Biochemist: The target is a metallophosphoesterase from Flavobacteriales.

Target sequence: MSRTLVIGDIHGGFRGLQQVLERAEVTPNDKLIFLGDYVDGWSESFQVIQSLIDLSEKQDCIFIKGNHDVWCEDWLARGEGPGVWLSNGGKSTVDSYENYSPEELEIHLEFFQ

Starting binder: QRRYFLRRRARLPSGLPVEVVLPVMAVPRYLRGAAADEDDDEWRIRGDISDEDVEELKRIARELIDELR

Predicted structure:
Amino acid sequence: MSRTLVIGDIHGGFRGLQQVLERAEVTPNDKLIFLGDYVDGWSESFQVIQSLIDLSEKQDCIFIKGNHDVWCEDWLARGEGPGVWLSNGGKSTVDSYENYSPEELEIHLEFFQ
Amino acid sequence: QRRYFLRRRARLPSGLPVEVVLPVMAVPRYLRGAAADEDDDEWRIRGDISDEDVEELKRIARELIDELR
Repeated sequence: MSRTLVIGDIHGGFRGLQQVLERAEVTPNDKLIFLGDYVDGWSESFQVIQSLIDLSEKQDCIFIKGNHDVWCEDWLARGEGPGVWLSNGGKSTVDSYENYSPEELEIHLEFFQ
Repeated sequence: QRRYFLRRRARLPSGLPVEVVLPVMAVPRYLRGAAADEDDDEWRIRGDISDEDVEELKRIARELIDELR
């Protein structure tokens, strides 16, 4: 029987996410539920979203949006983010996208939609 | 606290057994957004999950975060 793992706040911590998946010994048979707040805080928000996209193609995943993810989605779509977001971790997310192409940003926008 | 994540086993209101895993990192809280917006159902399209189950998962996650303090 496969199990269901629920993964909480990641906040841009790609290396932390990888360690959690490894230590929990996640396999493709596991169902994963992600509770949102994938971005903001740590410096690897782009990498987190990319890894979630890749994971969703390999196994059963449910993704829930938190407030940070909604604000990130708005920024990806329109280039706008509320000041409270930018001052509370959103700047680290914007910076994590600095060296990536518009095509990559569009793929990430589609993930949130 | 002894690791970079916390775990809790639970049974959701739907009956689904889960293991909740929370990385040991502080989480900025913002009250606006998806929790109050039912139209985010498209974002959850990768599987069915009831509002009751989501609410219980959020409660469990909050309890785990409180344990980090």

Structural biologist: All structures and binding outcomes here are computer predictions, judged by a model's score for the interface rather than measured.

Biochemist: What does R7M do in the binder's first strand?

Structural biologist: It is predicted to strengthen binding and becomes the running best. R7 only grazes target R23 and A24, and M7 has no lasting contact. Removing a positive charge near R23 may help. Elsewhere, binder A26 and L31 gain packing against target D9 and N88, respectively.

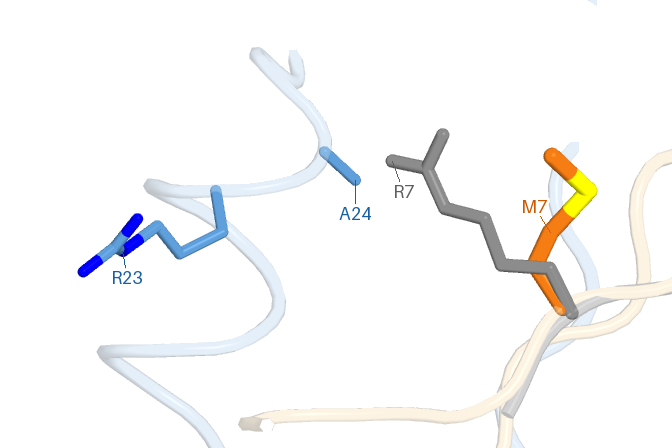
R7M beside target R23 and A24, with the old side chain gray, the new one orange and target residues blue. Throughout, dashed lines are the polar contacts of just the one model drawn; the text counts only contacts that most of the models share.

Biochemist: And L22A, in the second strand?

Structural biologist: The predicted effect is negative, so L22 stays. Leucine rests against target G8, whereas alanine just brushes target V20. Despite new contacts in the first helix, binder V21 loses its backbone hydrogen bond to G8, and binder Y4 leaves target R23. Leucine's bulk may help seat the strand.

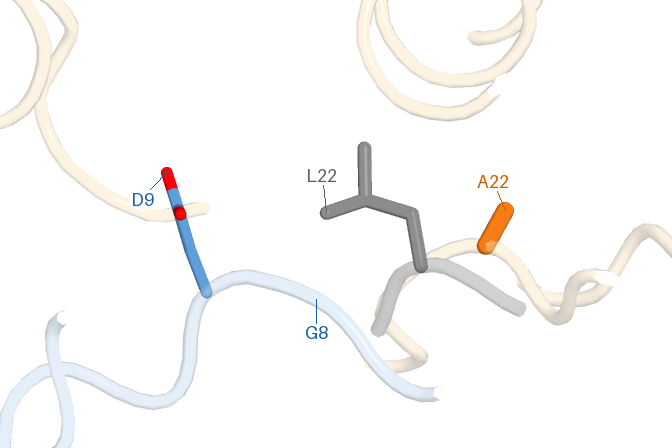
L22A with target G8 and D9.

Biochemist: How about V27M, in the first helix?

Structural biologist: The score is essentially unchanged, and V27 remains. Valine lies against target D9 and methionine against target H11, apparently an even exchange.

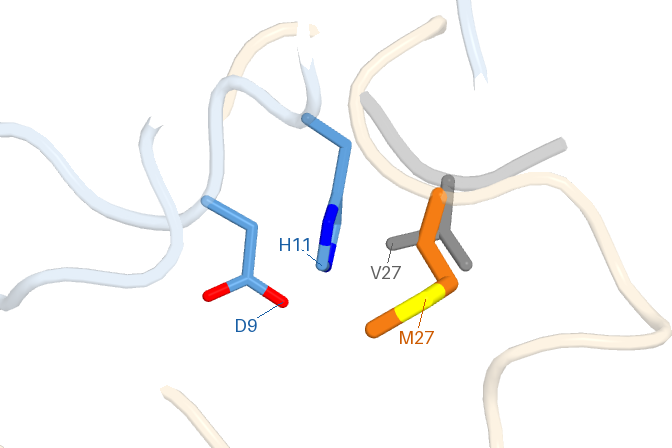
V27M near target D9 and H11.

Biochemist: What happens with A61K, in the second helix?

Structural biologist: It is computed to be favorable and joins the running best. Alanine hardly reaches target L35. Lysine packs against L35 and target D9 and forms a salt bridge with D9. Its long carbon chain and positive tip plausibly suit a spot where a hydrophobic residue neighbors an acid.

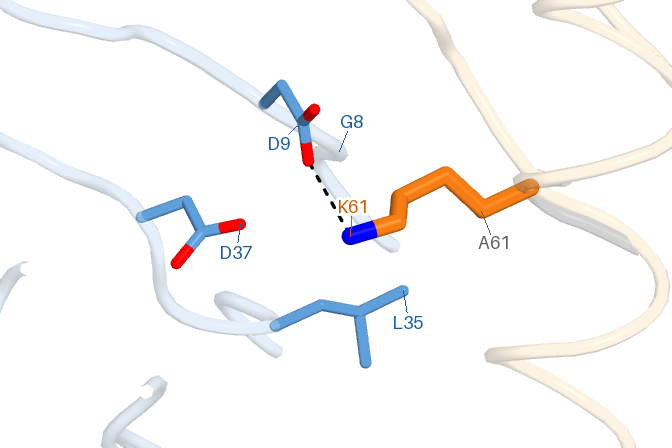
A61K with target G8, D9, L35 and D37.

Biochemist: What about D39V/L57K, in a loop and the second helix?

Structural biologist: This design is far inferior by the score and is discarded. Beforehand, binder D39 skims target N67, while binder L57 nestles against target V6 and L35. Afterward, the binder cannot be placed reliably. A charge against that hydrophobic patch could be costly, but this design cannot separate the two mutations.

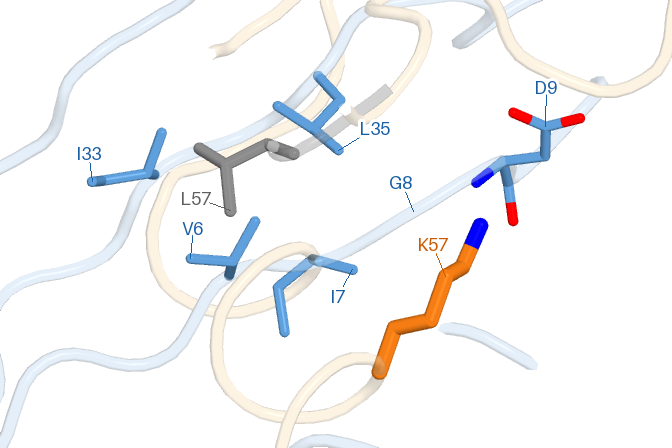
L57K laid onto the earlier design's pose, with target V6, I33 and L35.

Biochemist: And the loop mutation I49S?

Structural biologist: It is predicted to weaken binding, so I49 is retained. Isoleucine packs against target I33 and I62, whereas the small, polar serine keeps no regular contact. Losing that hydrophobic cover is the likely cost. Binder V27 also parts from target H11.

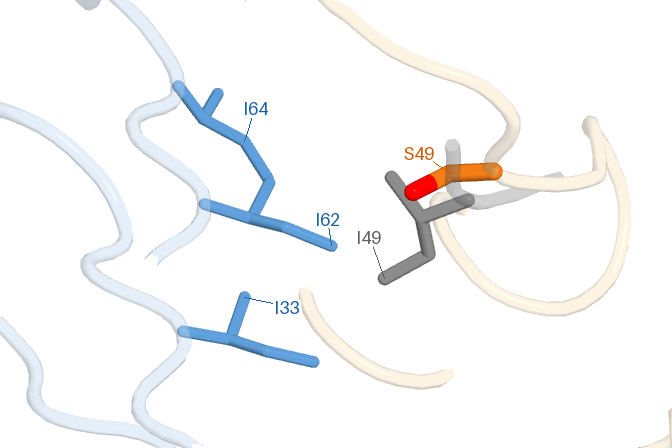
I49S with target I33, I62 and I64.

Biochemist: What does R29K do in the first helix?

Structural biologist: Its predicted effect is neutral, and R29 stays. Both side chains are positive, and neither consistently touches the target here. Binder R46 gains a hydrogen bond to the backbone of target F111, without evident benefit.

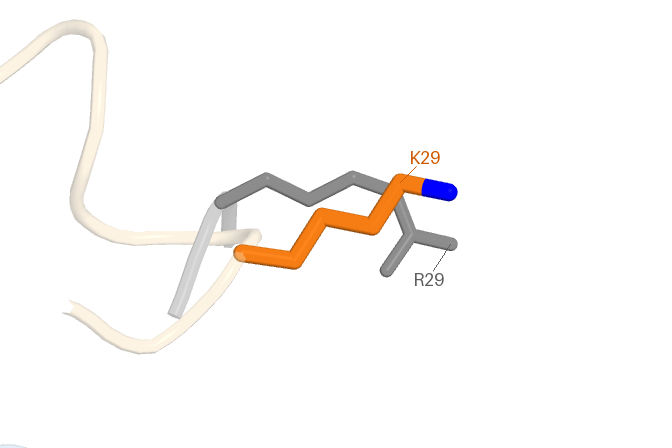
R29K, with no target residue close enough to draw.

Biochemist: How does F5L/R46I fare, in the first strand and a loop?

Structural biologist: The pair is computed to be unfavorable and is dropped. Binder F5 covers target V20, R23 and A24, but leucine reaches only V20. Binder I46 preserves arginine's backbone hydrogen bond with target F63 and adds packing on target F63, K65 and F112. Meanwhile, binder D39 approaches the like-charged target D37, and some contacts around the first helix disappear. Losing the broad aromatic ring may matter, though neither mutation is tested alone.

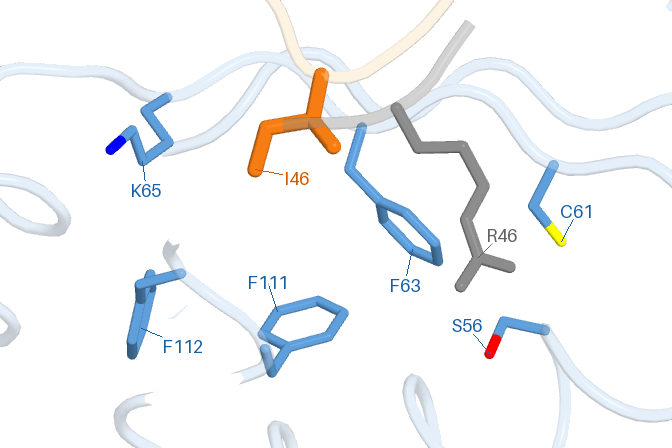
R46I with target F63, K65, F111 and F112.

Biochemist: What about K61H?

Structural biologist: It is about level by the score, so K61 remains. Histidine keeps the packing on target D9 and L35, adds target G8, and replaces the salt bridge with hydrogen bonds to D9's side chain and backbone. This suggests that reaching D9 with a polar partner matters more than carrying a full charge.

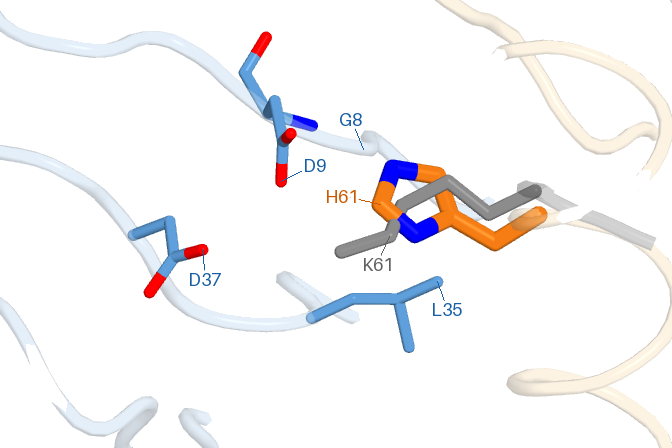
K61H with target G8, D9, L35 and D37.

Biochemist: And Y4K/I65D, near opposite ends of the binder?

Structural biologist: The predicted effect is negative, and neither is kept. Binder Y4 lies against target Q19 and R23, contacts that lysine fails to hold. In the second helix, I65 scarcely touches target D9, and aspartate puts a like charge beside it. Binder M25 also loses its backbone hydrogen bond to target W42. Lost packing, repulsion or both could be responsible.

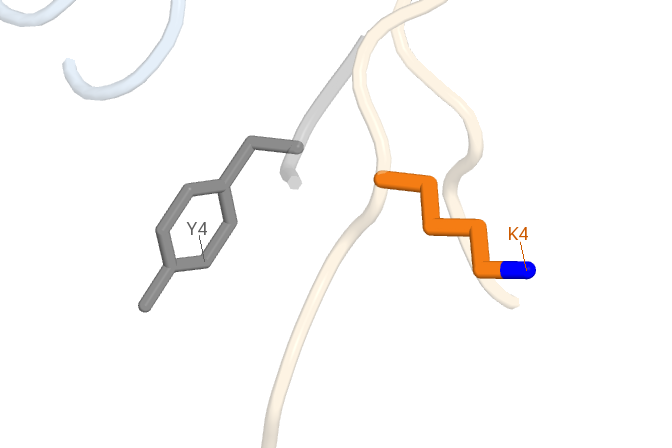
Y4K, with the old binder laid onto the new pose and no target residue close enough to draw.

Biochemist: What comes of E19D/I45Y, in the second strand and a loop?

Structural biologist: This design is superior by the score and becomes the running best. Binder D19 keeps the backbone hydrogen bonds with target T4 and V6 but loses glutamate's salt bridge to target R3. Binder I45 has a backbone hydrogen bond with target F63 and packs on F63 and K65, while tyrosine merely grazes target I64.

Those losses don't explain the gain. Nearby, binder R44 and D48 pick up packing on target V70 and I62, respectively, so the loop may settle better. Neither mutation can be credited alone.

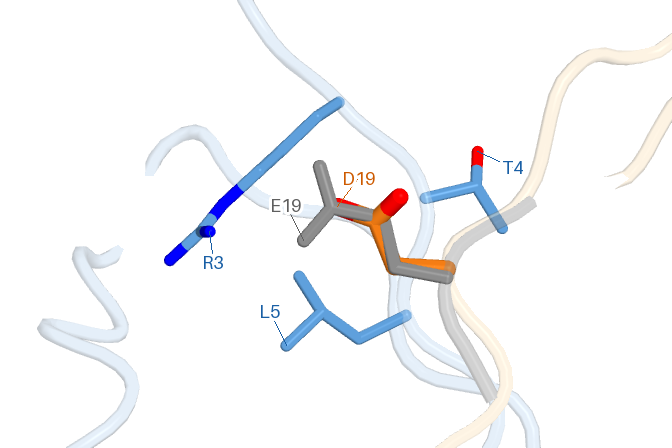
E19D with target R3, T4 and L5.

Biochemist: How about V54L, in the second helix?

Structural biologist: It is predicted to weaken binding, and V54 stays. Leucine packs on target I64, which valine hardly touches. However, binder R44 leaves target V70 and approaches the like-charged target K65, while binder P23 and R46 also lose contacts. The extra bulk may disturb the surrounding fit.

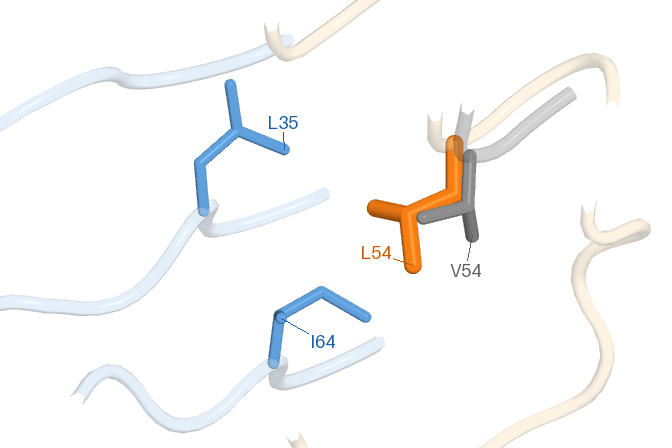
V54L with target L35 and I64.

Biochemist: And A26D, in the first helix?

Structural biologist: That is computed to be unfavorable, so A26 is kept. Alanine sits against target D9, whereas aspartate only brushes target W42, perhaps because the two acids repel. Binder K61 gains a salt bridge with target D37, but binder M25 loses its hydrogen bond to W42.

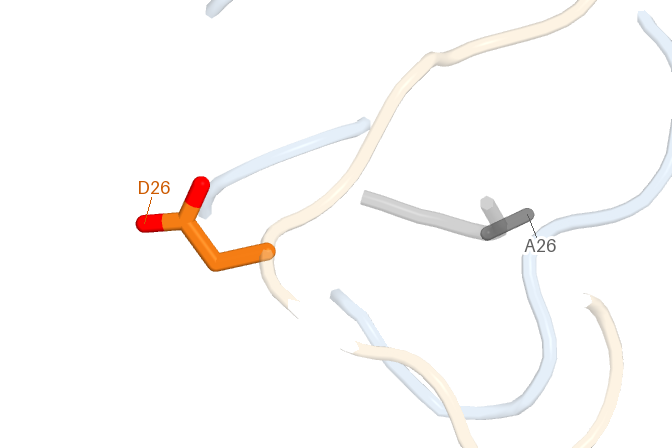
A26D, with the old binder laid onto the new pose and no target residue close enough to draw.

Biochemist: What does the binder's loop mutation D37H do?

Structural biologist: It makes no appreciable difference to the score and is not adopted. The binder's aspartate sits near the target's own D9 and D37, while histidine lightly touches target H68. Removing that apparent repulsion brings no predicted gain, and the contacts don't say why.

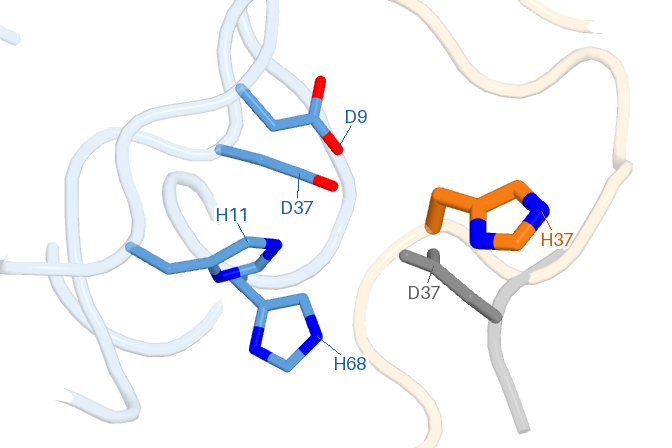
Binder mutation D37H with target D9, H11, D37 and H68.

Biochemist: What about L57N?

Structural biologist: The predicted effect is strongly negative, so L57 stays. Leucine packs against target V6 and L35, and with asparagine there is no dependable binding pose. Since an uncharged polar residue does this alone, both this design and the one containing L57K point to a need for hydrophobic packing here.

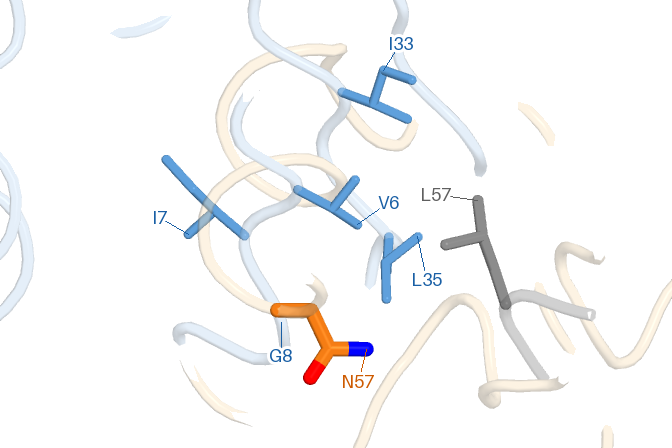
L57N laid onto the earlier design's pose, with target V6, I33 and L35.

Biochemist: And M25P, in the first helix?

Structural biologist: It is inferior by the score and is set aside. Methionine packs against target I10, G16 and L17, and its backbone hydrogen-bonds to target W42. Proline only packs on W42. Its short ring probably cannot cover the same surface, and it lacks a backbone NH to donate. Binder P23 and A26 also lose their packing on target G8 and D9, respectively.

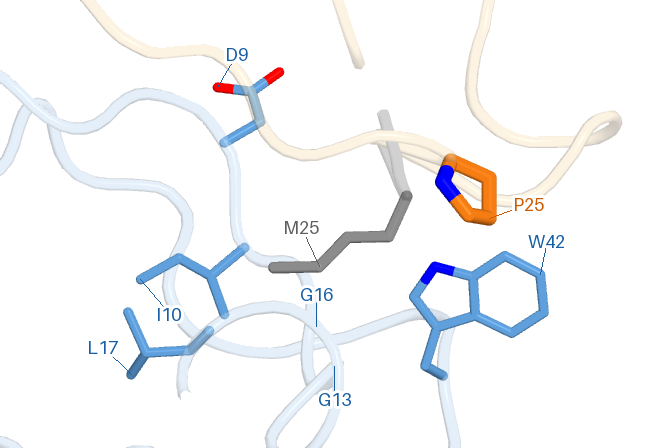
M25P with target I10, G16, L17 and W42.

Biochemist: Which design is best overall?

Structural biologist: The one carrying R7M/E19D/I45Y/A61K. It is far superior to the start by the score, and its interface is predicted with confidence.

Final binder: QRRYFLMRRARLPSGLPVDVVLPVMAVPRYLRGAAADEDDDEWRYRGDISDEDVEELKRIKRELIDELR

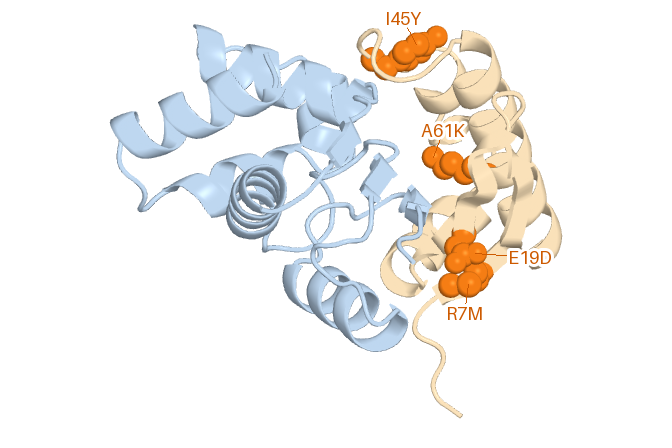
The final complex, with the target pale blue, the binder pale orange and side chains that differ from the start as orange spheres.

Biochemist: So what does this target want from a binder?

Structural biologist: The predictions favor a strand paired with the target's backbone, through binder D19 and V21 against target T4, V6 and G8, with hydrophobic side chains around it. The clearest need is binder L57 against target V6 and L35. Binder I49 covers target I33 and I62, and binder M25 reaches target I10, G16 and L17. Leucine is preferred to alanine at binder position 22. Aromatic binder residues Y4 and F5 around target R23 also look useful, although they are only tested in paired mutations.

Near target D9, the predictions favor lysine or histidine at binder position 61 and alanine over aspartate at 26. Methionine is preferred to arginine at 7, while 27, 29 and 37 tolerate the replacements tried.

Avoid polar residues at binder positions 49 and 57, proline at 25, and leucine at 54, where added local packing comes with weaker predicted binding overall.